# A minibinder for transthyretin-like protein 46

The target is transthyretin-like protein 46 from the nematode *Romanomermis culicivorax*. Its site combines a largely hydrophobic N-terminal helix with loops that mix acidic and nonpolar side chains.

Target sequence: MFFKIAFLLCGIFLFCEARRNCTRAVGRVICKASPAHQKNASIEMLDEDVLIDDPMNATRTDENGKFEVYGCASDIIGDPDPYIKVRTQCNSKEEKIIKTKVMQIFVPKVADFGDIILDK

Starting binder, 93 residues in three helices: SLWIKVLTLMIETKIVILERMEEPSPEIDERLIELIERLLEALDELIEFLKKELESEDPDPMDYVVIEVAEFMKFKLRKMLIRLKRRRKRRNQ

Backbone model:
Amino acid sequence: MFFKIAFLLCGIFLFCEARRNCTRAVGRVICKASPAHQKNASIEMLDEDVLIDDPMNATRTDENGKFEVYGCASDIIGDPDPYIKVRTQCNSKEEKIIKTKVMQIFVPKVADFGDIILDK
Amino acid sequence: SLWIKVLTLMIETKIVILERMEEPSPEIDERLIELIERLLEALDELIEFLKKELESEDPDPMDYVVIEVAEFMKFKLRKMLIRLKRRRKRRNQ
Repeated sequence: MFFKIAFLLCGIFLFCEARRNCTRAVGRVICKASPAHQKNASIEMLDEDVLIDDPMNATRTDENGKFEVYGCASDIIGDPDPYIKVRTQCNSKEEKIIKTKVMQIFVPKVADFGDIILDK
Repeated sequence: SLWIKVLTLMIETKIVILERMEEPSPEIDERLIELIERLLEALDELIEFLKKELESEDPDPMDYVVIEVAEFMKFKLRKMLIRLKRRRKRRNQ
């Protein structure tokens, strides 16, 4: 009885009260075929997970294709594994999705994704 | 005892998680991976022990709850482990 109760309490302790770590993602989208598709592009920042990636935040690019988005992970072990998902019609009649590589952050202040090329 | 082993690993794992939050490093990630792997093994042993206790002549119904919580904990720990190992792989590239 004592050990079973202690186990349940320690489980709550282990998985409860995790500090959320946050990052600011910055970057710029490039559409070589049509610069008009760089403006007001849909930007979503996600935290890579095992089964389903967790949305962190979303924004849209400015008139120059630049974006800045701030978001936090909900993972117990802390640092987010952020990547950027861009929905665009750059060089395409249908909407397509472009994903960046995941950025590993040990001390996340700013995640700089640089230039994201929407068309090769 | 098995209970002491599991509880010790749970507490130590939390302590390392908290230390990681204050001063992250590849070394702390490796320590955390090791602890999670040991805790997963200990939880497997605990689940097997409790399943046998439930087959006895006077089973404790609380064991069903403890097993379900232990399985949930394993699921969460496996996710943490996969993420830590992915971070290790990226670090080594």

Binder Trp3, Leu7, Met10, Leu43, Leu46 and Met73 gather around Phe7 of the target helix. Farther along binder helix 3, basic side chains face the target loops around Asp49 and Asp79. All structures and binding effects described here are computed, not measured.

Each step modifies the incumbent, the best design so far. Substitutions arrive in groups, so their individual roles can only be inferred.

## 1. M21R/V66P/R83K

M21R/V66P/R83K is predicted to leave the stability of the complex about unchanged, and the starting design stays. In helix 3, Arg83 forms salt bridges with target Asp47, Asp75 and Asp81, whereas lysine reaches only Asp75. Pro66 loses valine's contact with target Phe7, and Arg21 meets target Arg19 as methionine does. The contacts do not explain why the losses are tolerated.

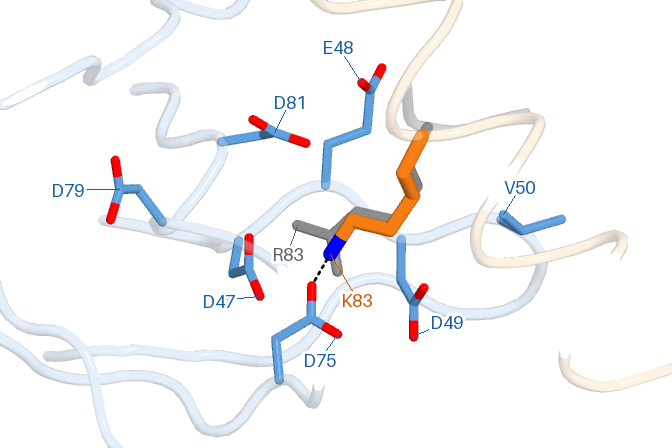
R83K, with the old side chain gray and the new orange, among target Asp47, Asp75, Asp81 and their neighbors in blue. Throughout, dashed lines are the polar contacts of just the one model drawn; the text counts only contacts that most of the models share.

## 2. R20Y/R83N/R86N

R20Y/R83N/R86N is predicted to destabilize the complex. Tyr20 in helix 1 trades a salt bridge with target Asp79 for packing against Ile77 and Gly78. The short, neutral asparagines give up bridges to target Asp47, Glu48, Asp75 and Asp81. Removing three positive charges from beside this acidic surface is the likely cost.

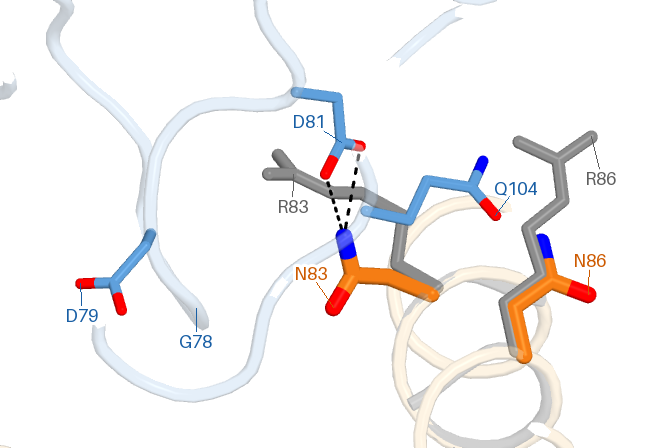
R83N/R86N near target Asp79, Asp81 and Gln104, with the old binder overlaid on the new pose.

## 3. E53R/R83E

Two charge reversals, E53R/R83E, are predicted to destabilize the complex. Arg53 in helix 2 puts a positive charge beside target Lys4, while Glu83 puts a negative one near target Asp49 and Asp81. Both replace salt bridges with probable repulsion.

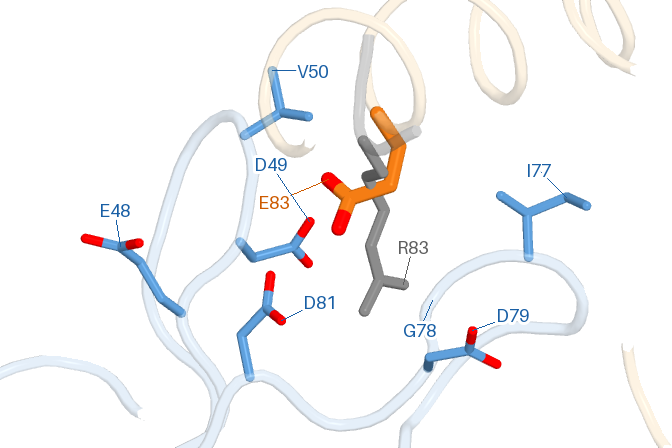
R83E beside target Asp49, Ile77 and Asp81.

## 4. E22K/M62L/F75L

With E22K/M62L/F75L, predicted stability hardly moves, and the incumbent stays. Leu62 rests against target Lys4 as methionine does. Lys22 loses the salt bridge to target Arg19, and Leu75 the packing on target Leu51, suggesting that neither contact is essential here.

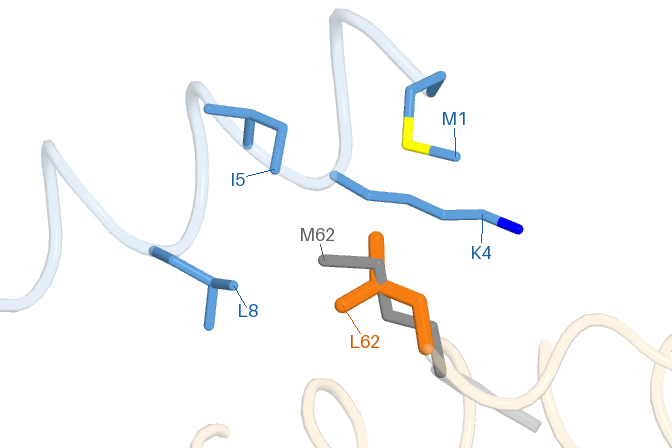
M62L beside target Met1, Lys4, Ile5 and Leu8.

## 5. M21R/L39M/K79L

M21R/L39M/K79L is predicted to stabilize the complex, and all three substitutions carry forward. Met39 in helix 2 packs against target Leu14, which leucine only grazes. Leu79 gives up a salt bridge to target Asp49 but covers Leu51 as well as Val50. Arg21 exchanges contacts with target Arg19 for a hydrogen bond to the Ile76 backbone. Better nonpolar coverage of both helix and loop may account for the gain.

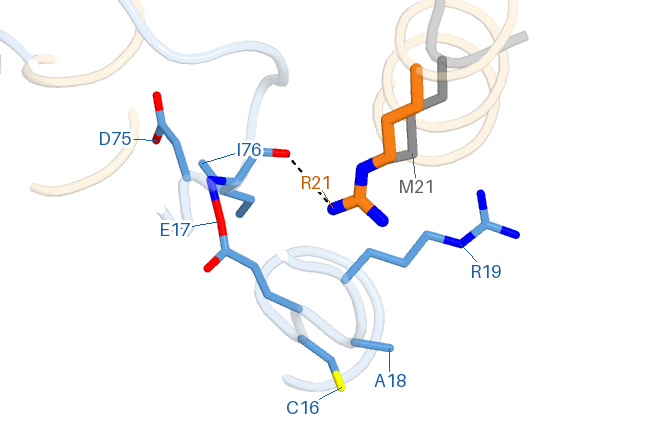
M21R near target Glu17, Arg19 and Ile76.

## 6. V69L/R83Y/R86I

For V69L/R83Y/R86I, the prediction is a destabilized complex. Leu69 keeps valine's contacts with target Phe7 and Leu8. Tyr83 hydrogen-bonds to target Asp81 but forfeits three salt bridges, and Ile86 cannot make arginine's hydrogen bond to the target Asp49 backbone. Neutral bulk seems a poor replacement for charge here.

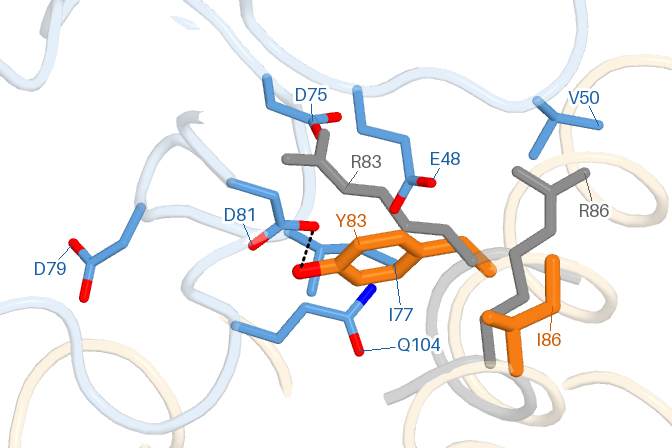
R83Y/R86I among target Asp75, Ile77, Asp81 and Gln104.

## 7. L7W/K14M/R91Y

L7W/K14M/R91Y is predicted to destabilize the complex strongly. In helix 1, Trp7 loses leucine's contacts with target Phe3 and Phe7 despite its greater size. Met14 lacks the amino group that hydrogen-bonds to the target backbone at Phe13 and Cys16. Tyr91 shifts from target Phe106 to Gln104 and Ile105. Binder Ile11, Thr13 and Met39 also lose packing, suggesting a poorer fit along the target helix.

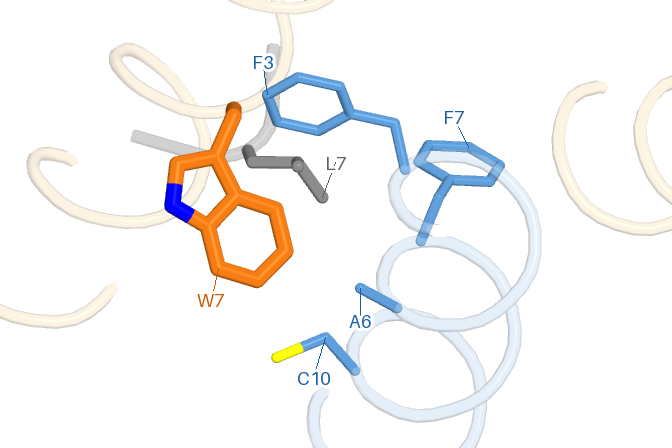
L7W beside target Phe3, Ala6, Phe7 and Cys10.

## 8. L46F/F75W

L46F/F75W is predicted neither to stabilize nor to destabilize the complex appreciably, and is not retained. Phe46 still meets target Phe7, and Trp75 makes fuller contact with target Leu51. Losses elsewhere may offset this, as binder Leu43 and Ala70 leave target Phe7 and binder Glu53 loses its salt bridge.

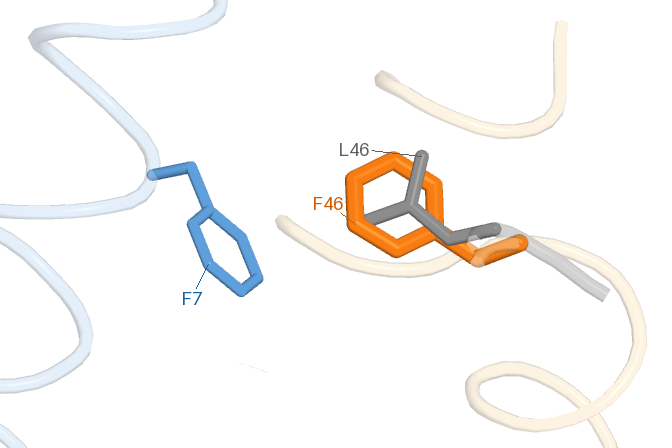
L46F beside target Phe7.

## 9. L43F/L79R/R88L

Destabilization is predicted for L43F/L79R/R88L. Arg79 restores the salt bridge to target Asp49 but uncovers Leu51. Phe43 maintains contact with target Phe7, and position 88 has no lasting partner in either form. Together with step 5, this suggests that nonpolar packing is worth more than charge at position 79.

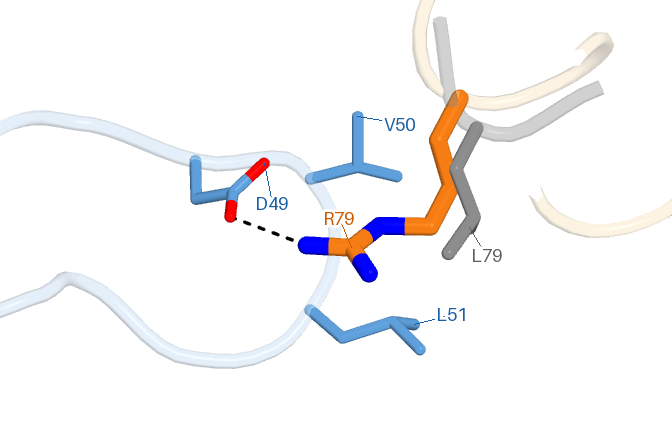
L79R beside target Asp49, Val50 and Leu51.

## 10. T13N/L46V/R83H

T13N/L46V/R83H is predicted to destabilize the complex. Asn13 retains little of threonine's packing on target Leu14, and the shorter Val46 no longer reaches target Phe7. His83, probably mostly neutral, touches target Ile77 but forms none of arginine's salt bridges. Any of these losses could contribute.

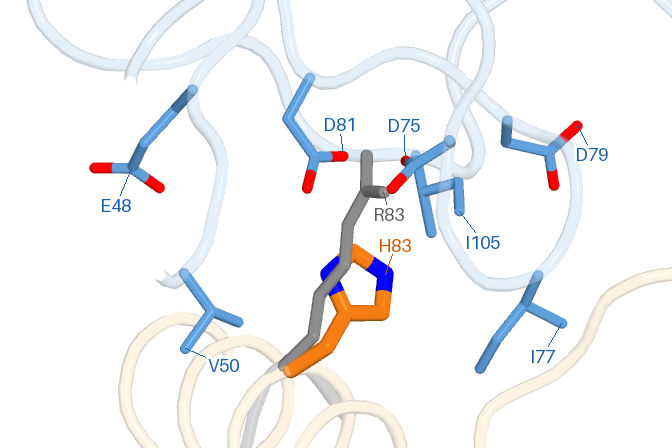
R83H among target Asp75, Ile77, Asp79 and Asp81.

## 11. R20L/L43Y

The pair R20L/L43Y is predicted to stabilize the complex and joins the incumbent. Leu20 drops a hydrogen bond to the target Ile77 backbone and only brushes that residue, while Tyr43 sets an aromatic ring against target Phe7 in place of leucine. The benefit may be indirect: binder Asp29 gains a hydrogen bond to target Gln104, Met73 reaches target Gly11, and Arg83 adds a bridge to target Asp49.

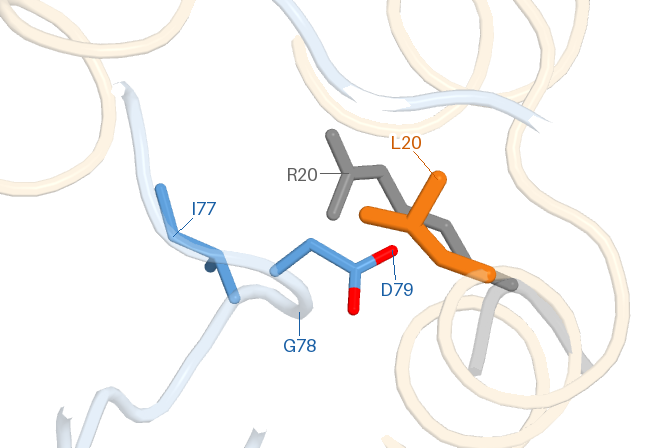
R20L beside target Ile77, Gly78 and Asp79.

## 12. R21A/D29E/R86N

A large destabilization is predicted for R21A/D29E/R86N. In the incumbent, Arg21 pairs with target Glu17 and its backbone hydrogen-bonds to target Lys109; alanine keeps neither interaction. Glu29 trades the hydrogen bond to target Gln104 for packing on Phe106, and Asn86 loses only marginal contacts. Binder Arg83 also parts from target Asp47 and Asp49, so weakened charge pairing is a plausible cause.

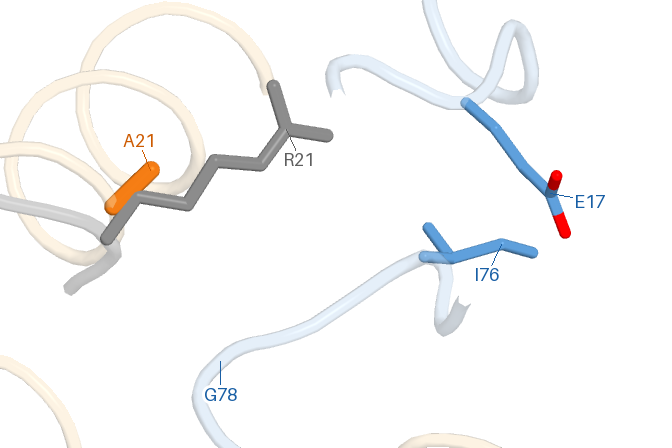
R21A near target Glu17, Ile76 and Gly78.

## 13. T13K/R83K

T13K/R83K is predicted to destabilize the complex markedly. Lys83 keeps the bridges to target Asp75 and Asp81 but misses Asp47 and Asp49, which arginine's broader guanidinium group also engages. Lys13 loses threonine's packing on target Leu14, and binder Met39 leaves that residue too. Disturbing both parts of the site may explain the size of the effect.

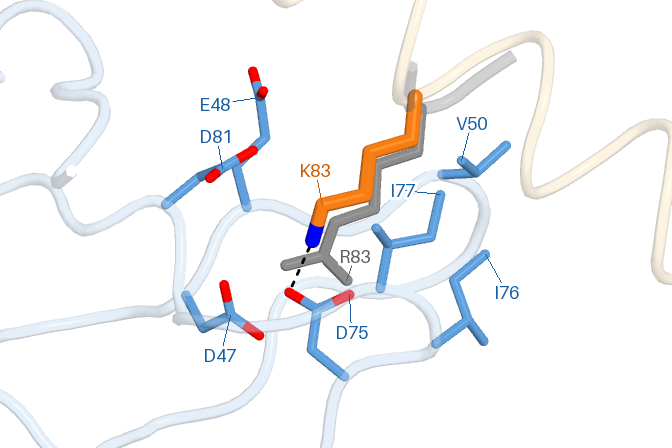
R83K among target Asp47, Asp75, Ile77 and Asp81.

## 14. R21Q/K76M/R83K

With R21Q/K76M/R83K, the complex is predicted to be destabilized. Gln21 forms hydrogen bonds with target Arg19 and Ile76 but lacks the salt bridge to Glu17. Met76 lies against target Phe15 as lysine does. Lys83 again bridges only target Asp75 and Asp81, pointing to lost ion pairs as the cost.

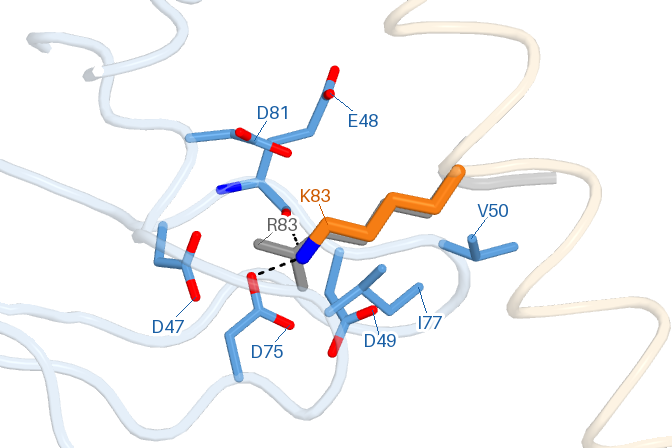
R83K among target Asp47, Asp49, Asp75 and Asp81.

## 15. E12Q/D63N/R83K

E12Q/D63N/R83K is predicted to destabilize the complex. Position 12 makes no persistent contact before or after, and Asn63 reduces a salt bridge with target Lys4 to a hydrogen bond. Lys83 once more misses target Asp47 and Asp49. The recurring pattern favors arginine in this incumbent, although lysine never appears alone and is tolerated in step 1.

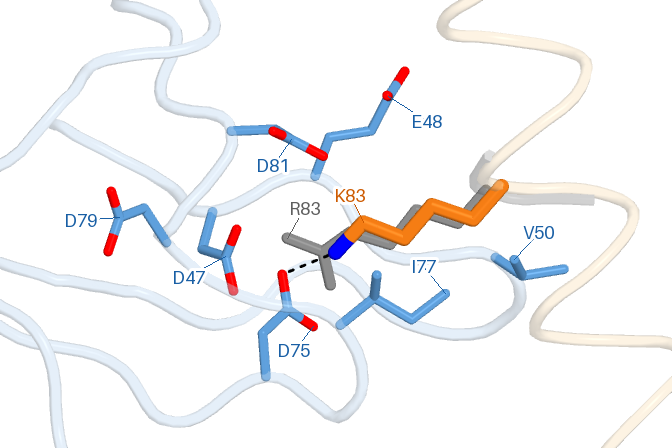
R83K near target Asp47, Asp75, Asp79 and Asp81.

## 16. E22D/R86M

For E22D/R86M, the predicted destabilization is large. The shorter Asp22 loses the bridge to target Arg19. Met86 packs against target Glu48 but removes a positive charge near the acidic loop, and binder Arg83 loses its bridge to target Asp49. Since step 4 tolerates losing the Arg19 bridge, the contacts only partly explain the magnitude.

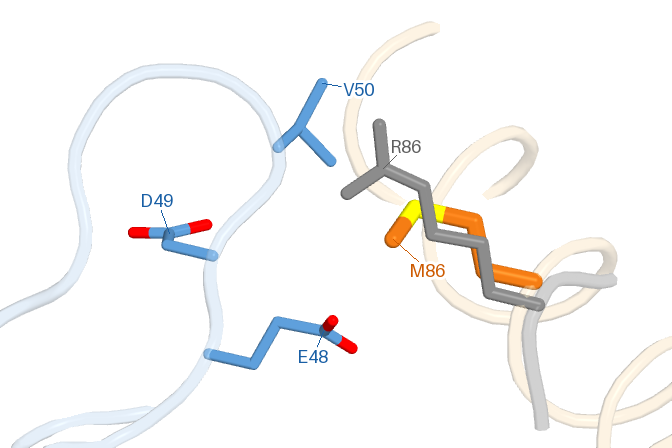
R86M beside target Glu48, Asp49 and Val50.

## 17. L32F/E53D

L32F/E53D, both in helix 2, is predicted to destabilize the complex. Phe32 meets target Ile77 as leucine does, while Asp53 falls short of glutamate's partner, target Lys4. That bridge also disappears in step 8 without net cost, so the lost pairing of binder Arg83 with target Asp49 may matter as well.

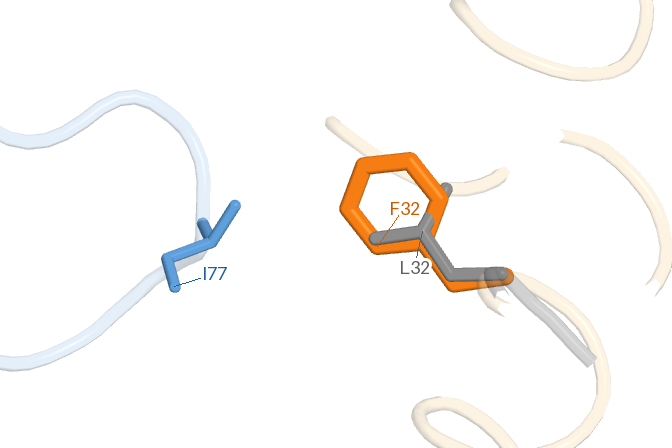
L32F beside target Ile77.

## The final design

The best design is the incumbent from step 11, carrying R20L/M21R/L39M/L43Y/K79L. Its complex is predicted to be far more stable than the starting one, and its interface is modelled with confidence.

Final sequence: SLWIKVLTLMIETKIVILELREEPSPEIDERLIELIERMLEAYDELIEFLKKELESEDPDPMDYVVIEVAEFMKFKLRLMLIRLKRRRKRRNQ

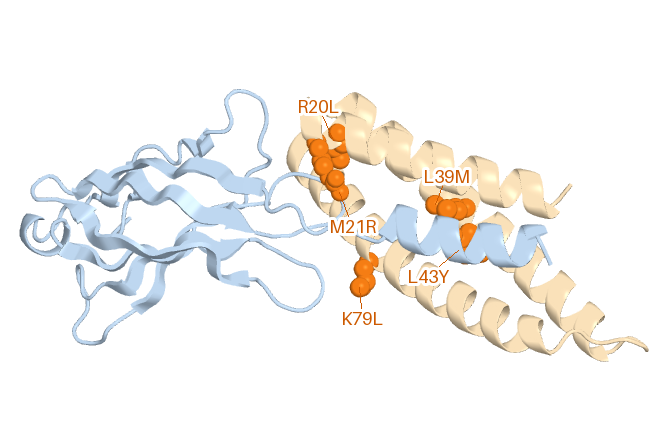
The final complex, with the target pale blue, the binder pale orange and the side chains that differ from the start as orange spheres.

## What the target wants from a binder

Along the target helix, the predictions favor close nonpolar packing: binder Trp3, Leu7, Met10, Tyr43, Leu46 and Met73 around target Phe7, with Thr13 and Met39 against target Leu14. Binder Lys14 supplies a hydrogen bond to the target backbone, and acidic side chains at 53, 60 and 63 complement target Lys4.

At the loops, they favor arginine at binder position 83 to span the aspartate cluster, arginine at 21 to meet target Glu17, and retained positive charge at 86, 87 and 90. Position 79 appears better served by leucine, covering target Val50 and Leu51.

The changes to avoid, all inferred from grouped substitutions, are neutral or acidic residues at 83, removal of charge at 86, shortened acids at 22 and 53, and replacements at 7, 13 or 14 that loosen contact with the target helix.